Side-chain swaps in a minibinder against a Chloroflexota RidA family protein

The target was a RidA family protein from Chloroflexota, or possibly one domain of it. The site was a mostly helical surface with adjoining loops, rich in charged side chains.

Target sequence: MKYEKYSTNTTWEELAGFSRAVKVNNTVYTSGTTVTEIDLKNGITSVKAQSLRCLEIIESALKSFNATKEDIIYTRIYIDDDNDWEQAAMSHKSFFGNLCPANTLVKAGIIGDGLKVEIEAIAVIGD

Starting minibinder, 89 residues: GLSYPELVELEKETIEEEEEETADLKAALRKLRRQINASTDPEEKAALQAEFIEVADEEMAIDRGYTEKLNEIGDAELAIMKAMNEALQ

This is the structural model for those sequences.
């Protein structure tokens, strides 16, 4: 079994004992991903902006494992306000186009002021 | 403004445009992945990994532009769908 970890070296990763993403064999699991406090200060505040930025952060983690968006087979989207479900779903469609990964979209409280979206993903690296 | 069928067609064309514009970059990423996986030389692996990241960043930048355009089209589609649902109340 091949096991690799990817870290962005944040204090929270050390404090809570987690990695940004983990690869086991050809499968990558990302942690739940929100925008950063700097992203919020830079105006990335709407559900659409936060969704796109979360997915870009996930893509960045995946490229450390030589994986791309095409390798994503599953996404889970947590939204703080269920009135935002249409914007979250449309952002997901816009990002993935015809790739159409499996998806769960669910209302859940998101930890942190101003955070509206949290996303996690599973990727399977093909040959 | 565009009608709903015209927006659906524009969305389809936009996805096809992105696929065409990024095709060579995506093929390069798949080739680089194979080269990284086949390499037994740590220095060669590191150089290939750096190239993978550079090509991935280029592809992601193009993709971001298309995703933004698709978001705009989706907003227009959703607005029409909501107006139709309100008219049917």
């Amino acid at each position: 079994m091949k096991y690799e970890k990817y870290s962005t070296n944040t204090t929270w990763e050390e404090l809570a004992g987690f990695s940004r993403a983990v690869k086991v064999n050809n499968t990558v699991y990302t942690s739940g991903t929100t925008v950063t406090e700097i992203d919020l200060k830079n105006g990335i505040t709407s559900v659409k902006a936060q969704s796109l930025r979360c997915l870009e952060i996930i893509e960045s983690a995946l490229k450390s494992f030589n994986a791309t968006k095409e390798d994503i087979i599953y996404t889970r989207i947590y939204i703080d306000d269920d009135n935002d479900w249409e914007q979250a779903a449309m952002s997901h469609k816009s990002f993935f186009g015809n790739l159409c990964p499996a998806n769960t979209l669910v209302k859940a409280g998101i930890i942190g002021d101003g955070l509206k979206v949290e996303i996690e993903a599973i990727a399977v690296i093909g040959d | 403004g565009l009608s709903y069928p015209e927006l659906v067609e524009l969305e389809k064309e936009t996805i096809e445009e992105e696929e065409e514009e990024t095709a060579d970059l995506k093929a390069a990423l798949r080739k680089l992945r194979r080269q990284i996986n086949a390499s037994t030389d740590p220095e060669e692996k590191a150089a290939l990994q750096a190239e993978f990241i550079e090509v991935a960043d280029e592809e992601m930048a193009i993709d971001r532009g298309y995703t933004e355009k698709l978001n705009e089209i989706g907003d227009a589609e959703l607005a029409i769908m909501k107006a139709m649902n309100e008219a049917l109340q």

None of these binders was made or assayed, so all structures and outcomes are predictions. The starting binder met the site with two helices. Each mutant was built on, and compared with, the best design so far, called the baseline.

Predicted binding for F52W/N71M was stronger than for the starting design. On the binder's second helix, Phe52 had rested against target Lys63 and Asn66, and the larger tryptophan also reached Ala67 and Thr68. Binder Met71 gave up asparagine's side-chain hydrogen bond to target Ser94, kept the backbone one, and packed against Ser91 and Ser94. Broader packing probably helped, though neither swap was tried alone. Both entered the baseline.

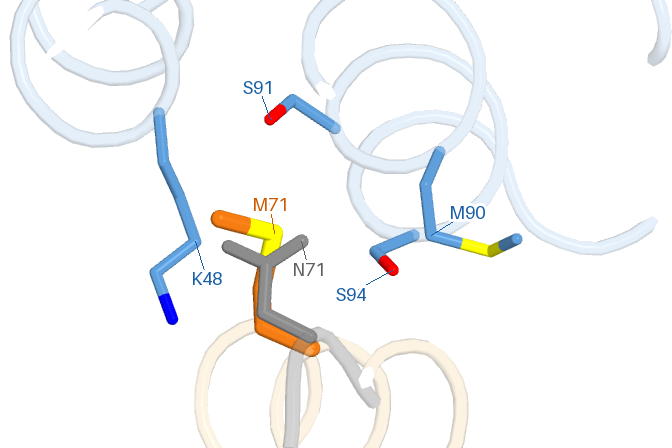
N71M near target Lys48, Met90, Ser91 and Ser94, with the old side chain gray, the new one orange and target residues blue. The close-ups each come from a single predicted structure, whose polar contacts are dashed; the discussion ignores those that don't recur across predictions.

With G74Q/L78E applied, modelled binding stayed about level, and the baseline stood. On the second helix, Gly74 had only grazed target Met90, whereas glutamine packed against it and hydrogen bonded to its backbone and to Ser94. Binder position 78 traded packing against target Glu86 for a hydrogen bond to Gln87. The binder also lost Met71's backbone hydrogen bond and Lys82's salt bridge to target Glu86, so gains and losses may have cancelled.

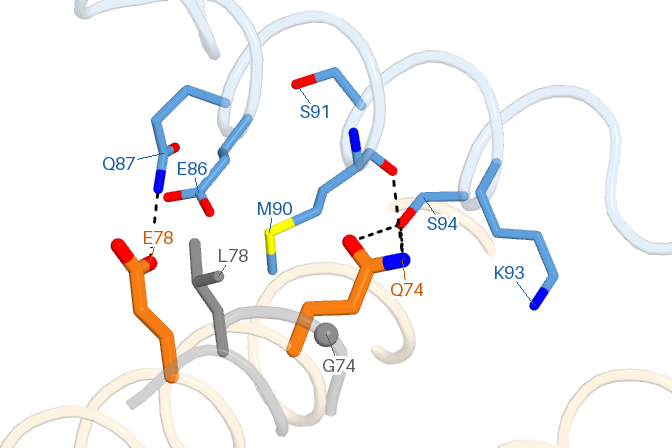
G74Q and L78E beside target Glu86, Gln87, Met90 and Ser94.

The predicted outcome of E68L/L70V was an improvement. Binder Glu68, on the second helix, had no steady partner, while leucine brushed target Leu52. Binder Val70 still lay against target Ser94, without the earlier backbone hydrogen bond, and binder Glu11 and Lys26 lost salt bridges. A nonpolar neighbor may suit Leu52, but the contacts did not readily explain the gain. Both swaps were kept.

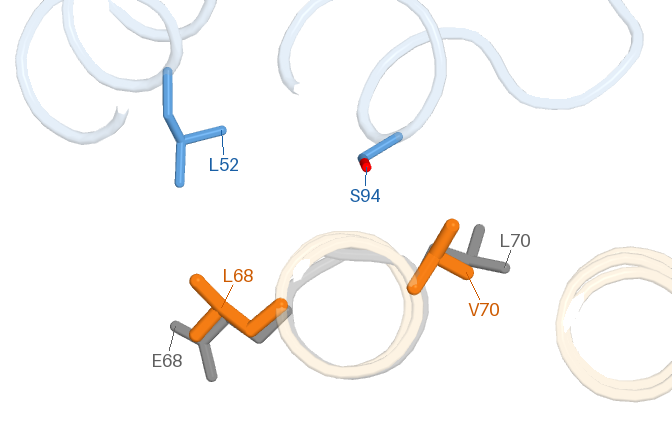
L70V and E68L with target Leu52 and Ser94.

The R30F/R34G/L68A/V70I mutant was computed to bind less tightly than the baseline and was dropped. On the first helix, Phe30 lay against target Asp127 in place of arginine's salt bridge to Glu70. Binder Gly34 and Ala68 lost light contacts with target Asp127 and Leu52, while binder Ile70 still met target Ser94. The missing charge pair was a plausible cause, as was putting flexible glycine in a helix.

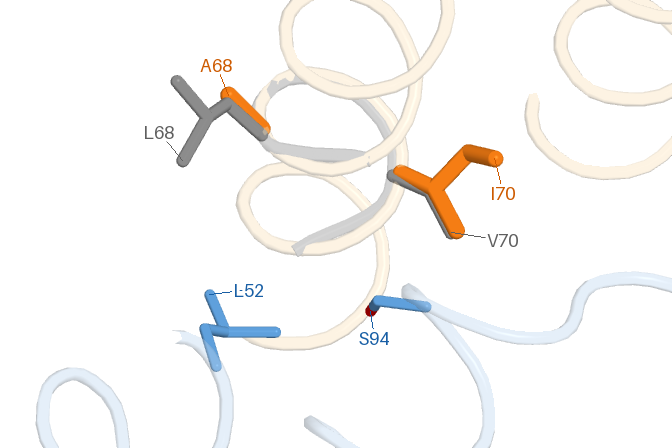
V70I and L68A with target Leu52 and Ser94.

Predicted binding strength for E19K/K26E/R34Q/V70T fell far below the baseline. On the first helix, Lys19 lost glutamate's hydrogen bond to target Asn98, and binder Glu26 put a negative charge beside target Glu70, where lysine had packed. Binder Gln34 remained marginal, and Thr70 added a hydrogen bond to the target's Ser94 backbone. The two charge reversals looked the likeliest culprits.

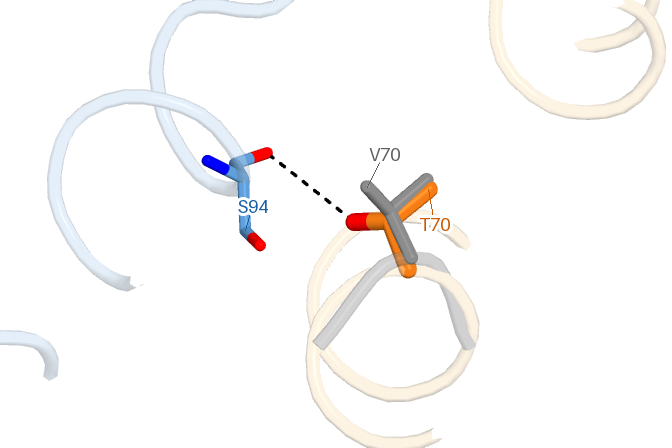
V70T next to target Ser94.

With W52F/D75N applied, expected binding was reduced. Binder Phe52 kept only target Asn66 from the patch tryptophan had covered. Farther along the second helix, Asn75 replaced a salt bridge to target Lys48 with a hydrogen bond to Gln87. Either the smaller ring or the lost charge could have been responsible.

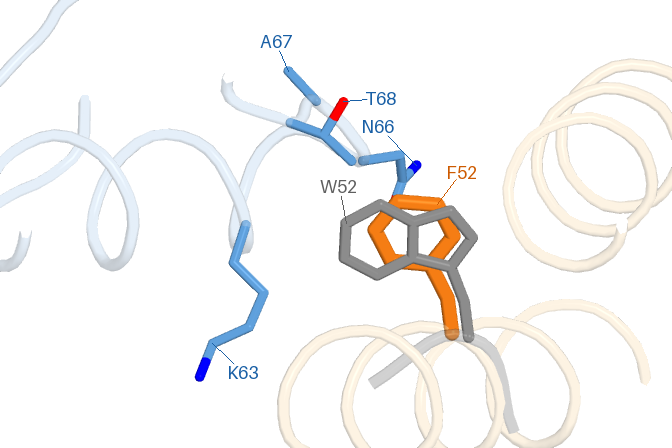
W52F against target Lys63, Asn66, Ala67 and Thr68.

K26Y/G74Q brought essentially no change in predicted engagement and was not kept. Binder Tyr26 leaned on target Glu70 as lysine had, and binder Gln74 again packed against target Met90 and bonded to its backbone. Elsewhere on the binder, Glu11 regained its salt bridge, Lys82 lost its own, and Met71 shifted from target Ser94 to Leu52. It looked like another even trade.

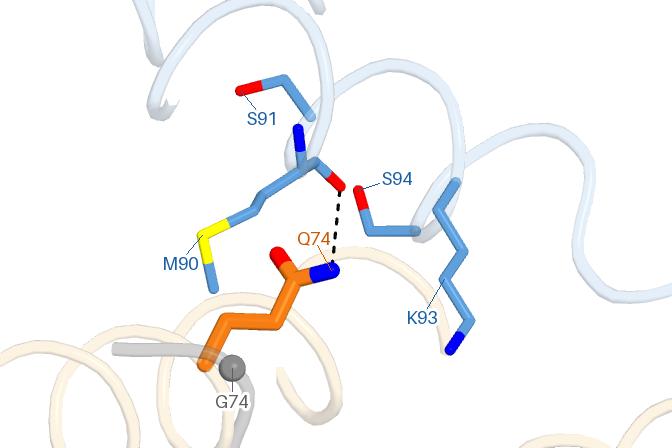
G74Q among target Met90, Ser91, Lys93 and Ser94.

The modelled complex with K26Y/E59Q/T67A/G74Q was tighter than the baseline's. Only E59Q/T67A, both on the second helix, separated it from the previous mutant, so that pair apparently made the difference. Binder Glu59 had sat near the target's own Glu59, and glutamine turned that likely repulsion into a hydrogen bond. Binder Ala67 stayed against target Ser94 but lost threonine's hydrogen bond there and its contact with Phe95. Binder Tyr26 now spread over target Thr68, Lys69 and Glu70, and binder Gln74 again held target Met90. All four swaps joined the baseline.

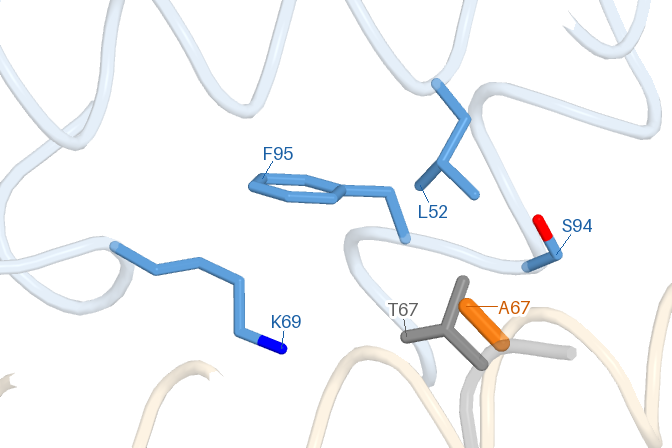
T67A near target Leu52, Lys69, Ser94 and Phe95.

Computed binding strength for A67G/E77S was lower than for this new baseline. Without its methyl group, binder position 67 hardly reached target Ser94. Binder Ser77 lost a faint contact with target Met90, and binder Leu68 came off target Leu52. Glycine may have both thinned the packing and loosened the second helix.

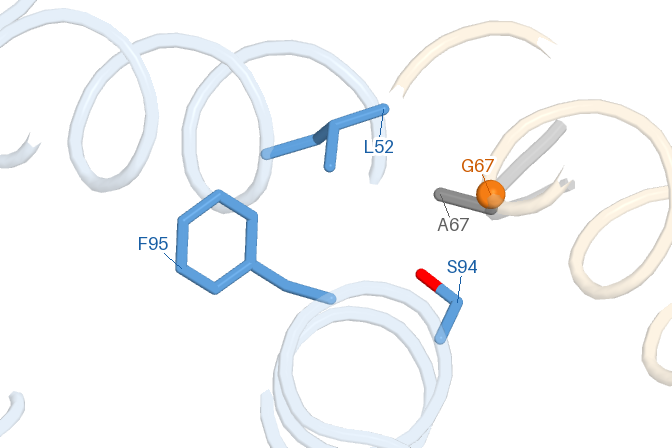
A67G near target Leu52, Ser94 and Phe95.

With R64S/D75I applied, predicted binding dropped sharply. Binder Arg64 had packed against target Glu56 and formed a salt bridge with it, whereas serine offered only a hydrogen bond. Binder Ile75 touched target Lys48 but could not pair with its charge as aspartate had. Both partners stayed in contact, suggesting that the charges on this helix mattered.

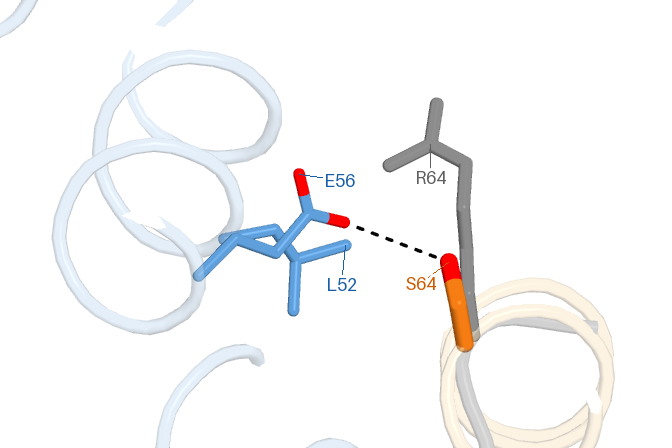
R64S with target Leu52 and Glu56.

The modelled outcome of I15L/Y26A/R34A/L68I was a large loss. Binder Leu15 covered target Gly97 as isoleucine had, but the alanines stripped most of the first helix's packing against target Thr68 through Glu70, along with its contact with Asp127. Binder Ile68 only skimmed target Leu52, and binder Gln59 lost its hydrogen bond. Removing so much contact surface probably explained the result.

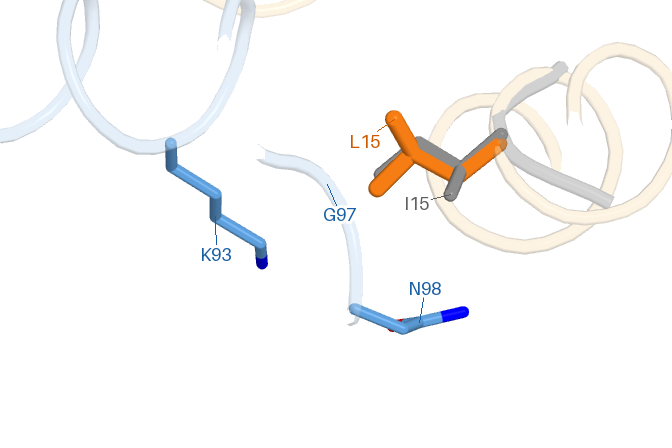
I15L beside target Lys93, Gly97 and Asn98.

The R33Q/Q74R mutant was predicted to bind far less tightly than the baseline. Arg33, on the first helix, had formed a salt bridge with target Asp71, bonded to the Asn66 backbone, and packed against Asn66 and Ile125. A shorter, neutral glutamine could hardly do all that, though binder Gln74's hold on target Met90 was also at stake. The mutant could not be placed reliably, so its contacts were unknown.

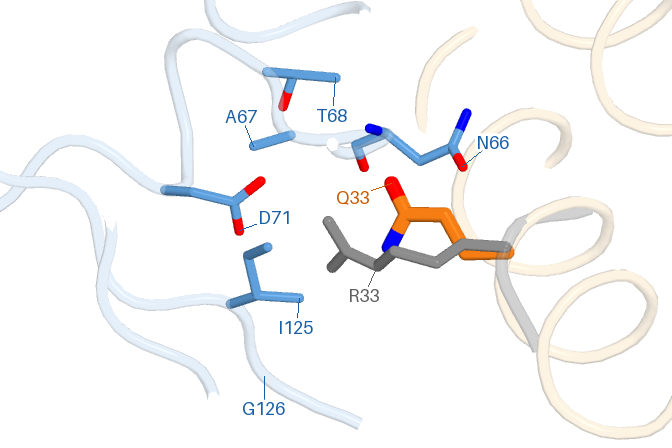
R33Q laid onto the baseline's pose, near target Asn66, Asp71 and Ile125.

Expected binding for E11Q/E19F/Y26N/D57Q was far weaker than for the baseline. Binder Glu11 and Asp57 had paired with target Lys93 and Lys63, binder Glu19 had bonded to target Asn98, and binder Tyr26 had covered target Thr68 through Glu70. No trustworthy complex emerged, perhaps because three acids and an aromatic ring went at once.

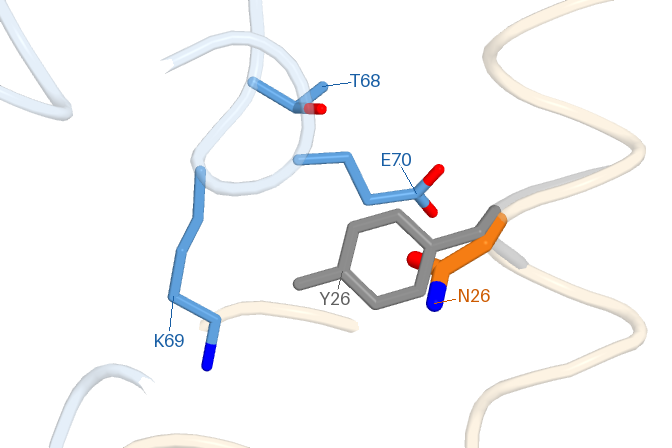
Y26N overlaid on the baseline's pose, with target Thr68, Lys69 and Glu70.

With Q59F/Q74E applied, computed binding was greatly reduced. Binder Phe59 could not hydrogen bond to target Glu59 and only grazed it and Thr68. Binder Glu74 packed against target Met90 and Lys93 but lost the bond to Met90's backbone. Glutamine's amide can donate hydrogen bonds, which both replacements presumably failed to do.

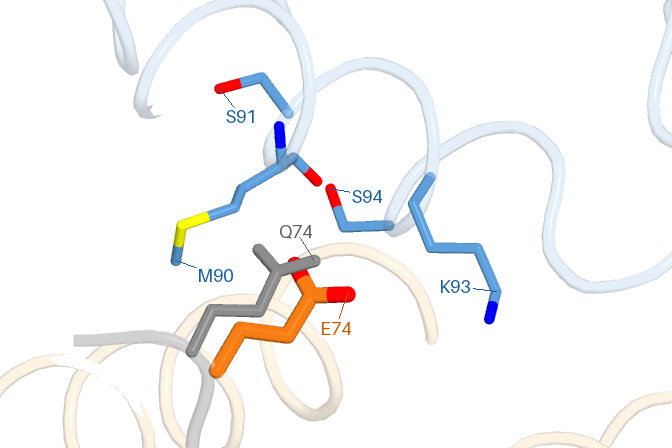
Q74E among target Met90, Ser91, Lys93 and Ser94.

I15R/R33Y produced a large predicted loss of engagement, with no dependable binding geometry. On the first helix, a long charged side chain replaced the isoleucine lying against target Gly97, and tyrosine replaced the arginine paired with target Asp71. Either mismatch might have unseated the helix.

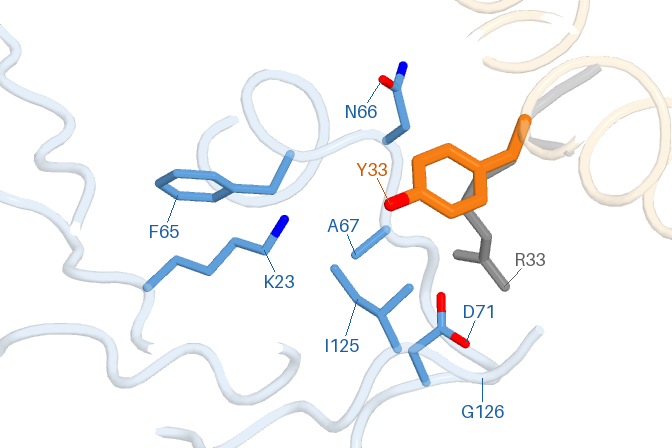
R33Y superimposed on the baseline's pose, near target Asn66, Asp71 and Ile125.

The complex with R30L/I36A/R64A/E77D was expected to be much weaker than the baseline's, and its arrangement was uncertain. Binder Ile36 and Glu77 had made only glancing contacts, whereas Arg30 and Arg64 had paired with target Glu70 and Glu56. Removing a salt bridge from each helix seemed the likelier cause.

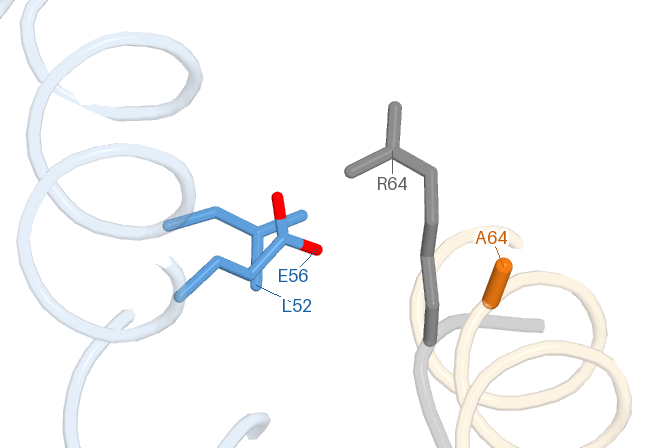
R64A laid onto the baseline's pose, with target Leu52 and Glu56.

Predicted binding strength for W52F/A67T was about level with the baseline, which was retained. Binder Phe52 lost target Lys63 and Thr68, while binder Thr67 recovered target Phe95 and the hydrogen bond to Ser94's backbone. These two reversions may have offset each other, or neither mattered much here.

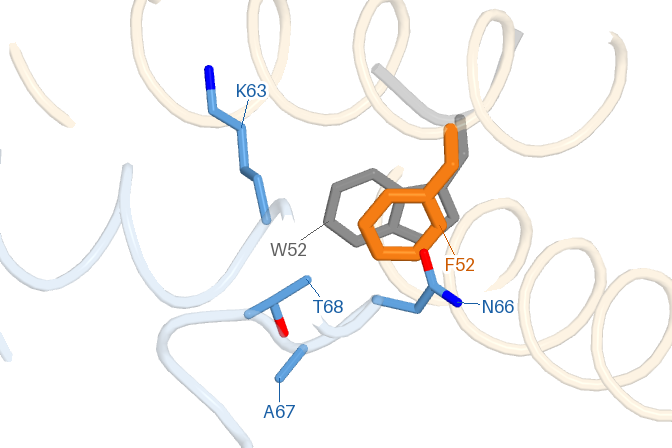
W52F beside target Lys63, Asn66, Ala67 and Thr68.

With I15Q/E19D/R33F/L68E applied, modelled binding fell steeply, and no reliable placement was found. Polar side chains replaced those packed against target Gly97 and Leu52, the acid reaching target Asn98 was shortened, and target Asp71 lost its arginine partner. Every mutant lacking binder Arg33 fared this way, although each carried other swaps too.

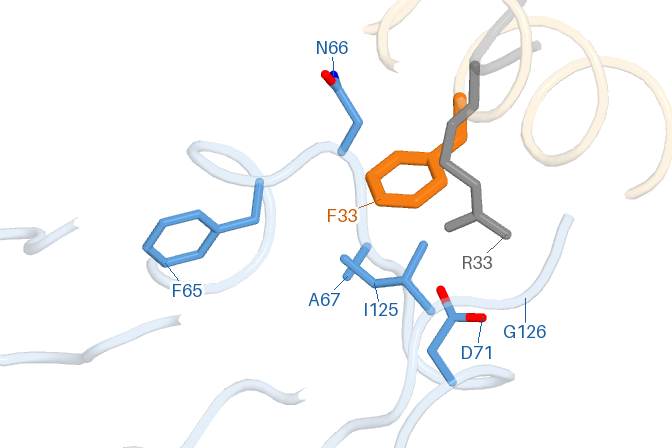
R33F overlaid on the baseline's pose, near target Asn66, Asp71 and Ile125.

The best design was K26Y/F52W/E59Q/T67A/E68L/L70V/N71M/G74Q, predicted to bind far better than the start, with a confidently modelled interface.

Final sequence: GLSYPELVELEKETIEEEEEETADLYAALRKLRRQINASTDPEEKAALQAEWIEVADEQMAIDRGYALKVMEIQDAELAIMKAMNEALQ

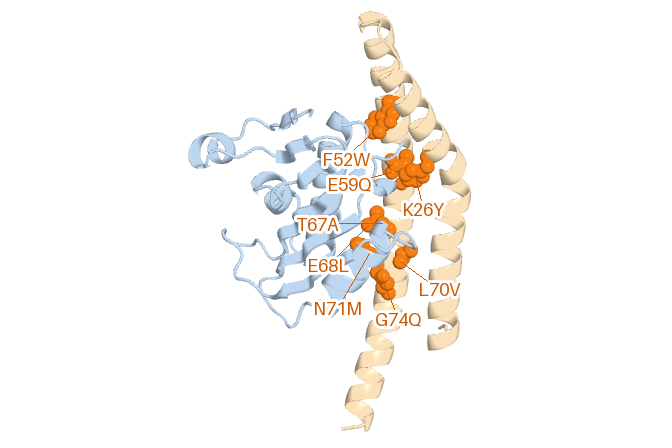
The whole final complex, with the target pale blue, the binder pale orange and side chains that differ from the start as orange spheres.

Overall, the predictions favored a binder that matched this target's charges: arginines at 30, 33 and 64 facing target Glu70, Asp71 and Glu56, and acids at 11, 57 and 75 facing target Lys93, Lys63 and Lys48. Hydrogen bonds came from binder Glu19 to target Asn98, and from neutral glutamines at 59 and 74 to target Glu59 and the Met90 backbone.

For packing, they favored aromatics at binder positions 26 and 52 over the target stretch from Lys63 to Glu70, and nonpolar side chains at 15, 68, 70 and 71 near target Gly97, Leu52 and Ser94, with alanine or threonine at binder position 67. They disfavored removing the paired arginines, adding like charges across the interface, shrinking well-packed side chains and introducing glycine into the helices. Since the swaps always came in groups, each single-position preference remained an inference.